The site on this target, an SMI1/KNR4 family protein from Gammaproteobacteria, posed a mixed chemical problem. Acidic side chains lay among aromatic rings, arginines and a glycine-rich loop, so a binder had to accommodate charge, nonpolar surface and exposed backbone at once. All structures and outcomes here were computed predictions, untested by experiment.

Target sequence: MNFTHIEEYFLNKLPKAYREFMLEVGGGHFGDVFLYGVEDLIERNECYETKEYAPGWIAIGDDGGGRAIIISFSDDDPQVFIVDHGVMEPDEAEQVFDCFTSWKASYFSL

Starting nanobody: QVQLVESGGGLVQAEGSLRLSCLVSGDLFGRHLLGWYRQAPGKQREFVARIIRDTRIRYADSVRGRFTISKDNSKKTLYLQMGSLQPEDTAVYYCRLIDYGSYWGQGTQVTVSS

Backbone model:
């Protein structure tokens, strides 16, 4: 699995914890959320305009009910946030987990 | 299951107008991304307009100022009002809904004659 095109699109390295999860498992339906597969990441972030409204962040999935799950590129094991798709601004987002690895351990609960 | 059914396409003279409709069946209409795409012969499908929830609207540069996307939640219908049509707008127009996955309509043909 190769993340080069995604990192070039965002001009950022993927957070280590998220990248390792995607290498080992990949996207799919997990607990309360759907995590995008590698092949869909760019297209979904284009659709929701993440680079415009949340520069420095990536939408990695959604809850199927109109909210994006976003993480910052700034940390290897970043805090996990949810935000309304019509907003997509991190300042309006709700933190749901202190780090990605804890969220994974919760079976991606929200 | 979700089905998207486009209508309102046809033949129109340059500088004319058309209004496309997309009826969304099922329970997914309200809180999702809805959009219009088009595909001209021999070209890849391209983005035209999107509305996210009820609040955020985006247009492709080629149609900004000429096309208007809107929706009617009570009728579960997405619209594309197309004005100042040019031959370059000739394409099959597709309605799209995104939730977990992506749903597409079958398309409606728009042909703009000079």
């Amino acid at each position: 699995m190769n993340f080069t095109h995604i990192e070039e699109y965002f001009l950022n390295k993927l957070p280590k914890a998220y990248r390792e999860f995607m290498l080992e498992v990949g996207g799919g339906h997990f607990g309360d959320v759907f995590l995008y597969g590698v092949e869909d990441l760019i297209e979904r972030n284009e659709c929701y305009e993440t680079k415009e409204y949340a520069p420095g962040w990536i939408a990695i999935g959604d809850d199927g009910g109109g909210r994006a799950i976003i993480i910052s590129f700034s940390d290897d094991d970043p805090q996990v946030f949810i935000v309304d798709h019509g907003v997509m601004e991190p300042d309006e987002a709700e933190q749901v987990f202190d780090c990605f690895t804890s969220w994974k351990a919760s079976y991606f609960s929200l | 299951q979700v089905q998207l059914v486009e209508s309102g396409g046809g033949l129109v003279q340059a500088e004319g107008s058309l209004r496309l409709s997309c009826l969304v069946s099922g329970d997914l209409f309200g809180r999702h991304l809805l959009g219009w795409y088009r595909q001209a012969p021999g070209k890849q499908r391209e983005f035209v307009a999107r509305i996210i929830r009820d609040t955020r609207i985006r247009y492709a540069d080629s149609v900004r100022g000429r096309f208007t996307i809107s929706k009617d939640n009570s009728k579960k219908t997405l619209y594309l009002q197309m004005g100042s049509l040019q031959p370059e707008d000739t394409a099959v127009y597709y309605c799209r809904l995104i939730d977990y996955g992506s749903y597409w309509g079958q398309g409606t043909q728009v042909t703009v004659s000079s």

Numbering runs sequentially along each chain, without an antibody scheme. Each candidate carried swaps in the nanobody and was compared with the parent, the best design up to that point. Residues in three-letter form belong to the target unless marked as the binder's.

## Candidate 1

Leucine 33 to valine in CDR1 was paired with tyrosine 100 to phenylalanine in CDR3. The leucine had rested on target Cys47 and Tyr48; the tyrosine lay against His29, Phe34 and Gly64, its backbone hydrogen-bonded to Arg44.

The pair was predicted to make the nanobody bind far better, and this became the parent. Valine touched Tyr48 and His85, while phenylalanine added Asp63 and a backbone bond to Asp62. The binder's Ile98 gained packing and a backbone bond with target Tyr48, suggesting that CDR3 had seated more closely, though neither swap could be credited alone.

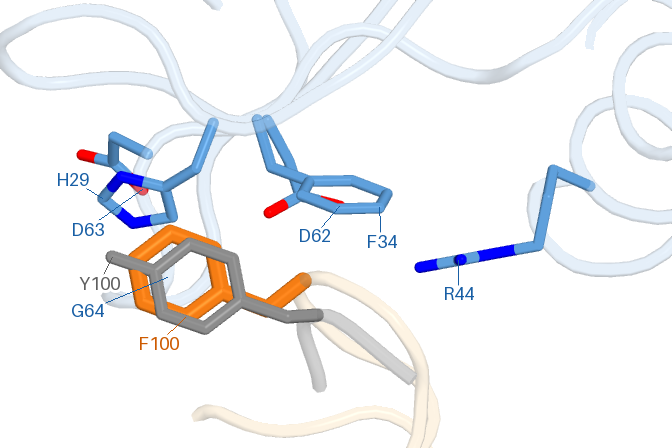
Tyrosine 100 to phenylalanine, old side chain gray and new orange, with target His29, Phe34, Arg44, Asp62 and Gly64 in blue. These views use one predicted model apiece and draw its polar contacts as dashes; a bond that most other predictions lack is treated as absent in the text.

## Candidate 2

The swap was phenylalanine 100 to histidine, replacing the ring against target His29, Phe34, Asp63 and Gly64.

By prediction, it probably impaired binding severely. Histidine hydrogen-bonded to Asp62 but left Asp63 and Gly64, and the binder's Ile98 lost Tyr48. The new bond apparently could not make up for a poorer fit of the loop.

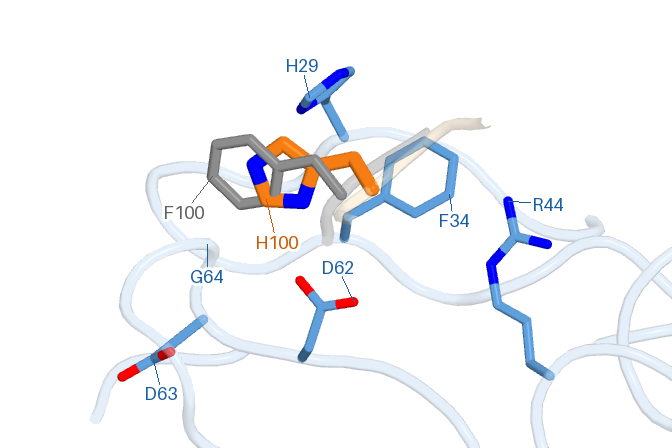
Phenylalanine 100 to histidine, with target His29, Phe34, Asp62 and Gly64.

## Candidate 3

This combined valine 33 to proline, glycine 101 to leucine and serine 102 to phenylalanine. Valine had contacted target Tyr48 and His85; the two CDR3 residues only grazed Arg44, the glycine also Phe34.

The predicted effect on binding was strongly negative, and no reliable complex emerged. Proline's backbone constraint or the added bulk in CDR3 may have been responsible.

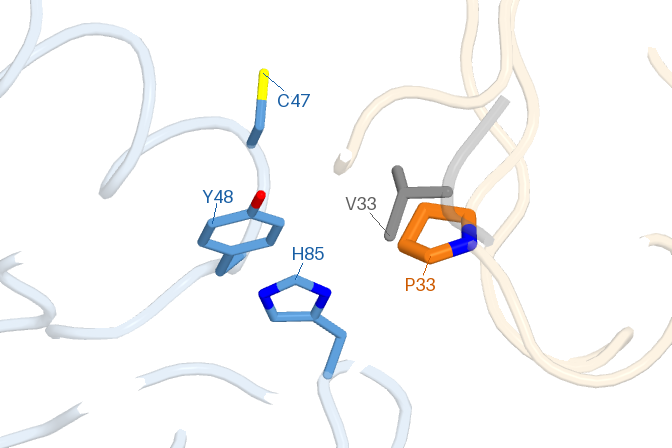
Valine 33 to proline, with target Cys47, Tyr48 and His85.

## Candidate 4

Arginine 96 to aspartate reversed a CDR3 charge that formed a salt bridge with target Glu43 and sat near Arg44.

The modelled interface was likely far worse than the parent's, with no dependable pose. Aspartate would have put acid against acid at Glu43, which presumably outweighed any attraction to Arg44.

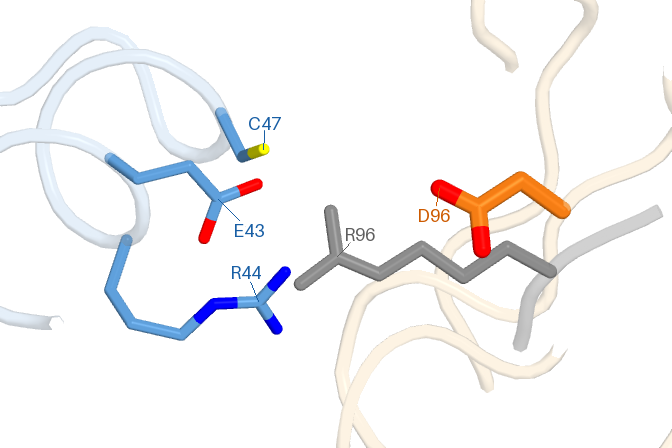
Arginine 96 to aspartate, with target Glu43, Arg44 and Cys47.

## Candidate 5

Arginine 58 to lysine altered a CDR2 residue that bridged to target Glu49 and Glu52.

The nanobody was predicted to bind about as well as before, and the parent was retained. Lysine barely reached Glu49, so those salt bridges seemed dispensable, at least while the positive charge remained.

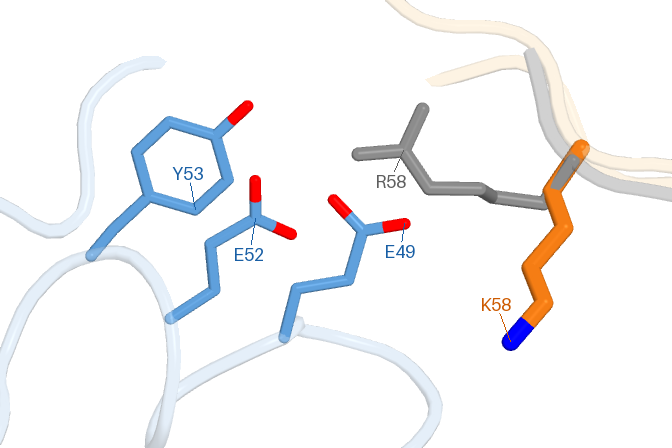
Arginine 58 to lysine, with target Glu49, Glu52 and Tyr53.

## Candidate 6

The swaps were arginine 31 to serine and arginine 53 to tyrosine. The first arginine had hydrogen-bonded to the target's Gly65 backbone; the second paired with Asp84 and touched Gly86.

Together they probably did serious harm to predicted binding, and the nanobody could not be placed with confidence. Losing the backbone bond, shedding two positive charges or crowding Gly86 were all possible causes.

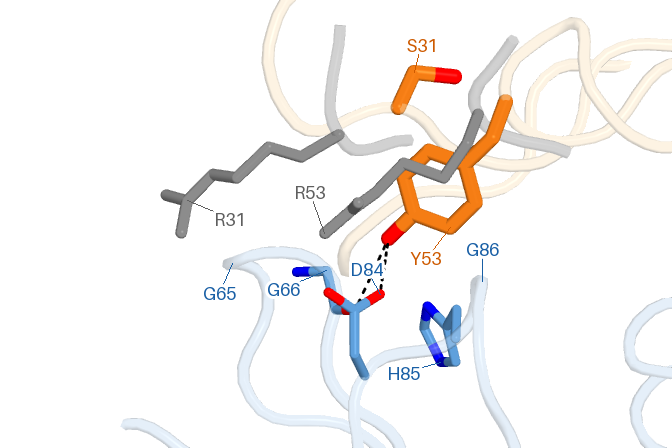
Arginine 31 to serine and arginine 53 to tyrosine, with target Gly65, Asp84 and Gly86.

## Candidate 7

Phenylalanine 100 to lysine came with glycine 101 to threonine. The ring had covered the target's His29, Phe34 and Gly64 patch, which the glycine only skirted.

The computed effect on binding was sharply negative. Lysine bonded to the Asp32 backbone and threonine touched Phe34, but backbone bonds from binder positions 100 and 98 to target Asp62 and Tyr48 disappeared. CDR3 had plausibly shifted off its anchors.

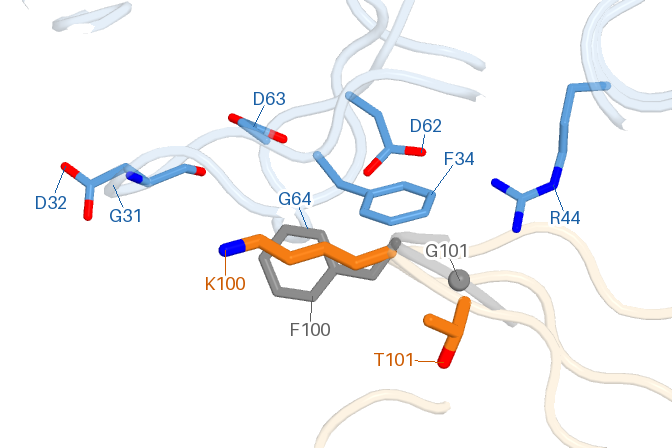
Phenylalanine 100 to lysine and glycine 101 to threonine, with target Asp32, Phe34, Asp62 and Gly64.

## Candidate 8

Histidine 32 to tyrosine changed a CDR1 residue that just brushed target Gly64 and Gly66.

The modelled interface was likely better than the parent's, and the swap was carried forward. Tyrosine itself scarcely touched Gly64, so the contacts did not explain the gain.

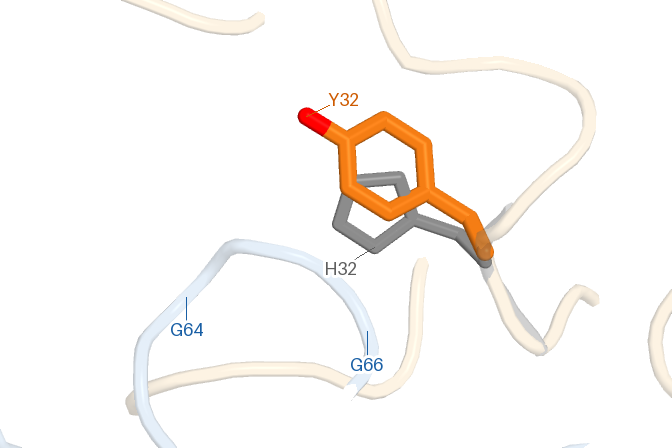
Histidine 32 to tyrosine, with target Gly64 and Gly66.

## Candidate 9

Arginine 58 to tryptophan was joined by glycine 101 to asparagine. The arginine had paired with target Glu49 and Glu52, while the glycine lay at the fringe of Phe34 and Arg44.

These swaps were predicted to make the nanobody bind far worse, leaving its position uncertain. A bulky neutral ring may have suited the glutamates poorly, or CDR3 may have needed glycine's flexibility.

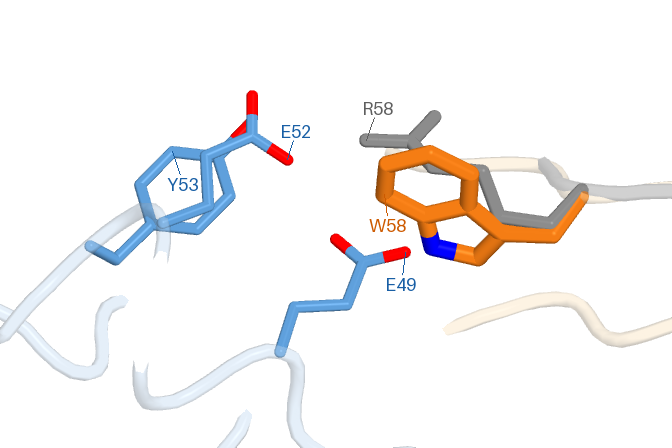
Arginine 58 to tryptophan, laid onto the parent's pose, with target Glu49, Glu52 and Tyr53.

## Candidate 10

This candidate carried valine 33 to leucine and serine 102 to aspartate. Valine had sat on target Tyr48 and His85, and serine had hardly met Arg44.

In the prediction, the pair probably weakened binding greatly. Leucine returned to Cys47 and Tyr48, the binder's Ile98 lost its hold on Tyr48, and aspartate landed near Glu43. Crowding by the longer side chain and repulsion between acids could both have contributed.

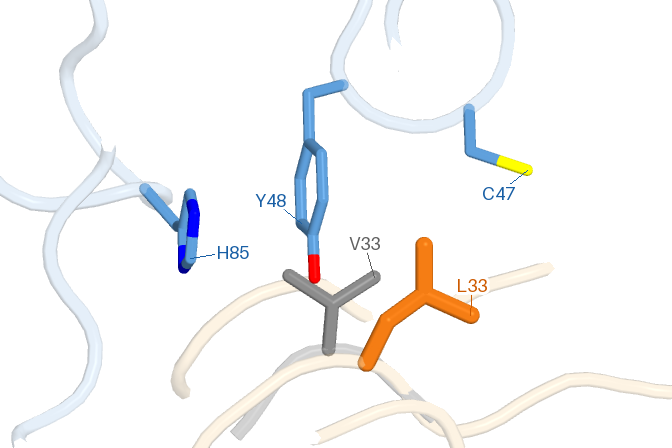
Valine 33 to leucine, with target Cys47, Tyr48 and His85.

## Candidate 11

The swaps were arginine 56 to asparagine in CDR2 and arginine 96 to leucine. The former arginine had engaged target Glu49, Tyr53 and the His85 backbone, and the latter Glu43.

The expected effect on binding was heavily negative, with no trustworthy pose. Both salt bridges were forfeited, probably leaving the glutamates short of partners, though the two losses could not be separated.

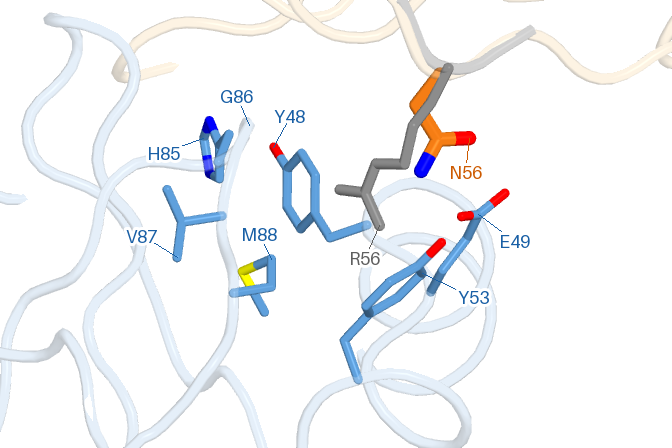
Arginine 56 to asparagine, laid onto the parent's pose, with target Glu49, Tyr53 and His85.

## Candidate 12

Leucine 28 to glycine, arginine 58 to asparagine and isoleucine 98 to leucine touched all three CDRs. The old residues had contacted, respectively, target Gly65, the Glu49 and Glu52 pair, and helical Arg44, Cys47 and Tyr48.

The computed interface was likely much poorer than the parent's, and no convincing arrangement was found. A looser CDR1, a lost charge or altered branching against the helix might each have mattered.

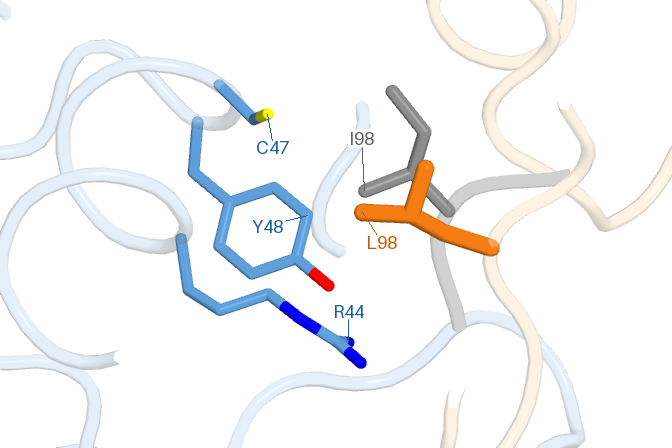
Isoleucine 98 to leucine, with target Arg44, Cys47 and Tyr48.

## Candidate 13

Isoleucine 98 to methionine accompanied phenylalanine 100 to leucine. Isoleucine had lain along target Arg44, Cys47 and Tyr48, and phenylalanine had spread over His29, Asp32, Phe34, Asp63 and Gly64.

The changes were predicted to make the nanobody bind worse. The backbone bonds survived, but methionine packed only against Cys47, and leucine missed Asp32 and Asp63. Thinner packing, perhaps especially along the helix, was a reasonable explanation.

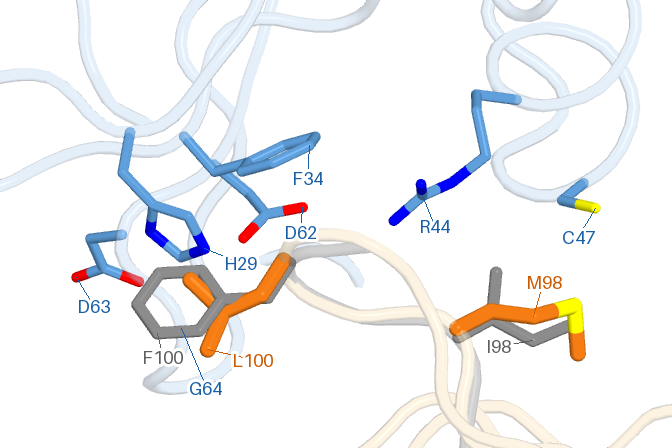
Isoleucine 98 to methionine and phenylalanine 100 to leucine, with target His29, Phe34, Arg44 and Cys47.

## Candidate 14

Tyrosine 32 to tryptophan was combined with arginine 56 to lysine. The tyrosine had only skimmed target Gly64, whereas the arginine reached Glu49, Tyr53 and the His85 backbone.

Modelling indicated that they probably impaired binding badly, and it gave no credible complex. Lysine kept the charge but lacked the flat guanidinium that can bond to several partners at once; tryptophan may also have been too large.

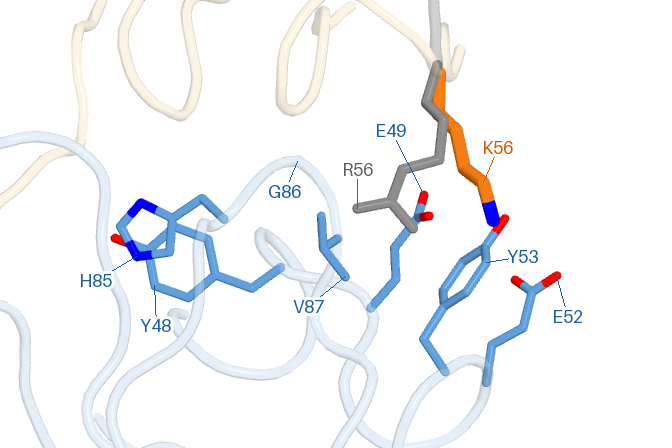
Arginine 56 to lysine, laid onto the parent's pose, with target Glu49, Tyr53 and His85.

## Candidate 15

The swaps were leucine 28 to alanine, arginine 53 to threonine and phenylalanine 100 to glutamine. Leucine had touched target Gly65, arginine Asp84 and Gly86, and phenylalanine the broad patch around Phe34.

Their predicted effect on binding was positive, and this became the parent. Alanine and threonine kept the glycine contacts, while glutamine retained Phe34, Gly64 and both backbone bonds. The binder's Tyr32 now packed against target Gly65, and its Arg56 bonded to the Tyr48 backbone instead of His85. Smaller side chains may have let the loops settle; the Asp84 salt bridge and an aromatic ring at binder position 100 were apparently not essential.

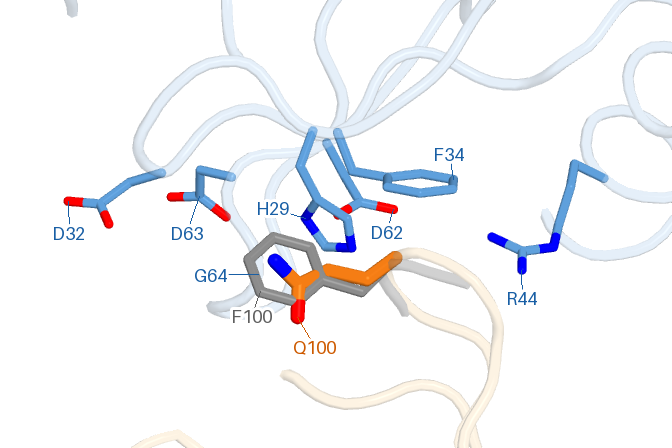
Phenylalanine 100 to glutamine, with target Phe34, Arg44, Asp62 and Gly64.

## Candidate 16

Alanine 28 to proline went with isoleucine 52 to threonine in CDR2. The old residues had rested on target Gly65 and Glu49, respectively.

The modelled interface was likely far inferior to the parent's, and the pose was unresolved. Proline may have distorted CDR1, or threonine may have offered too little nonpolar surface.

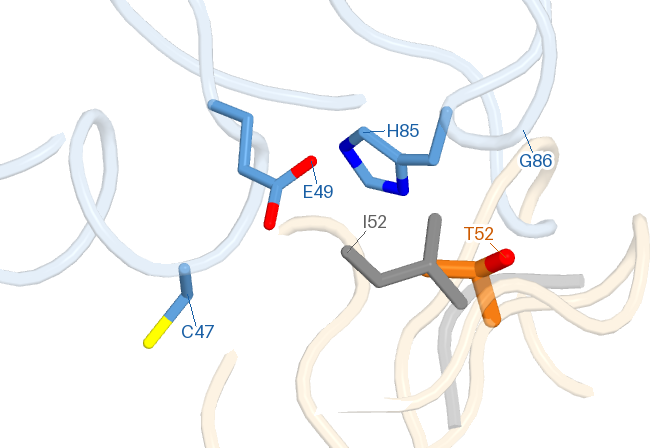
Isoleucine 52 to threonine, laid onto the parent's pose, with target Cys47, Glu49 and His85.

## Candidate 17

This paired valine 33 to leucine with glutamine 100 to phenylalanine. Valine had contacted target Tyr48 and His85, and glutamine Phe34 and Gly64.

The swaps were predicted to make the nanobody bind much worse. Both new residues touched more of the target, yet the binder's Arg50 and Arg56 lost their bonds to the Cys47 and Tyr48 backbone. Since phenylalanine had served in earlier parents, leucine crowding the helix was the likelier, though unproven, cause.

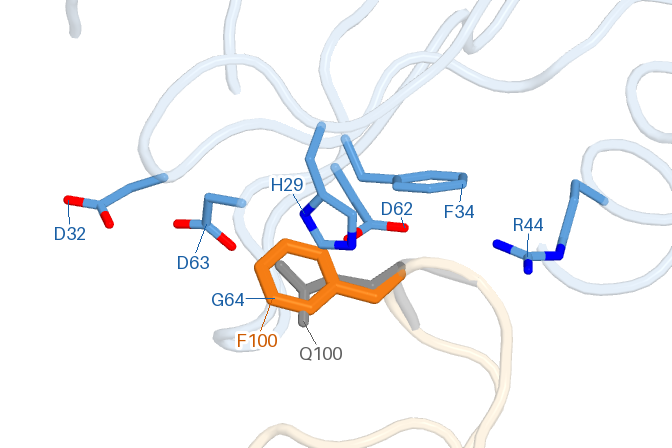
Glutamine 100 to phenylalanine, with target His29, Asp32, Phe34 and Gly64.

## Candidate 18

Aspartate 99 to asparagine neutralized a CDR3 residue that sat near target Asp62 and hydrogen-bonded to the backbone of Gly64 and Gly66.

According to the prediction, it probably cost a great deal of binding. Asparagine left the glycine loop for His85, and the binder's Tyr32 lost Gly65. A carboxylate accepts hydrogen bonds from backbone NH groups well, which seemingly mattered more than repulsion from Asp62.

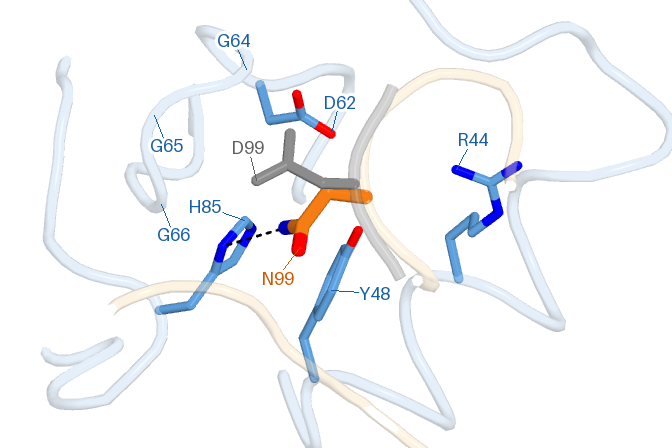
Aspartate 99 to asparagine, with target Asp62, Gly64, Gly66 and His85.

## What the predictions favored

The best design was candidate 15, which had a confidently modelled interface and was predicted to bind far better than the start. It carried five changed binder residues: Ala28, Tyr32, Val33, Thr53 and Gln100.

Final sequence: QVQLVESGGGLVQAEGSLRLSCLVSGDAFGRYVLGWYRQAPGKQREFVARIITDTRIRYADSVRGRFTISKDNSKKTLYLQMGSLQPEDTAVYYCRLIDQGSYWGQGTQVTVSS

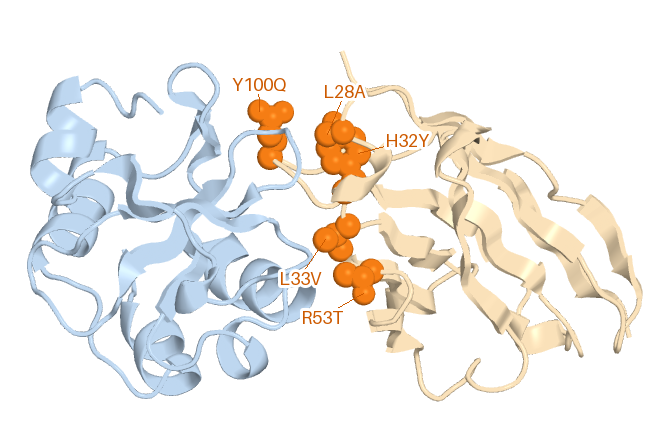
The whole final complex, target pale blue and binder pale orange, with side chains that differ from the start as orange spheres.

The predictions favored a CDR3 fitted closely to the target. Single swaps supported arginine at binder position 96, opposite Glu43, and aspartate at 99, against the glycine loop. Isoleucine at 98 covered the helix at Arg44, Cys47 and Tyr48. Position 100 accepted phenylalanine or glutamine, both touching Phe34 and Gly64 with backbone bonds to Arg44 and Asp62. In CDR1, tyrosine was preferred to histidine at 32.

Combined swaps pointed, less firmly, to compact valine at binder position 33 against Tyr48 and His85, arginine at 56 beside Glu49 and Tyr53, and glycine at 101. Small residues sufficed at 28 and 53, and 58 took either arginine or lysine.

The changes to avoid were an acid at 96, histidine at 100 and asparagine at 99. Leucine at 33, prolines in CDR1 and larger residues at 101 or 102 were also suspect, although none was tested alone.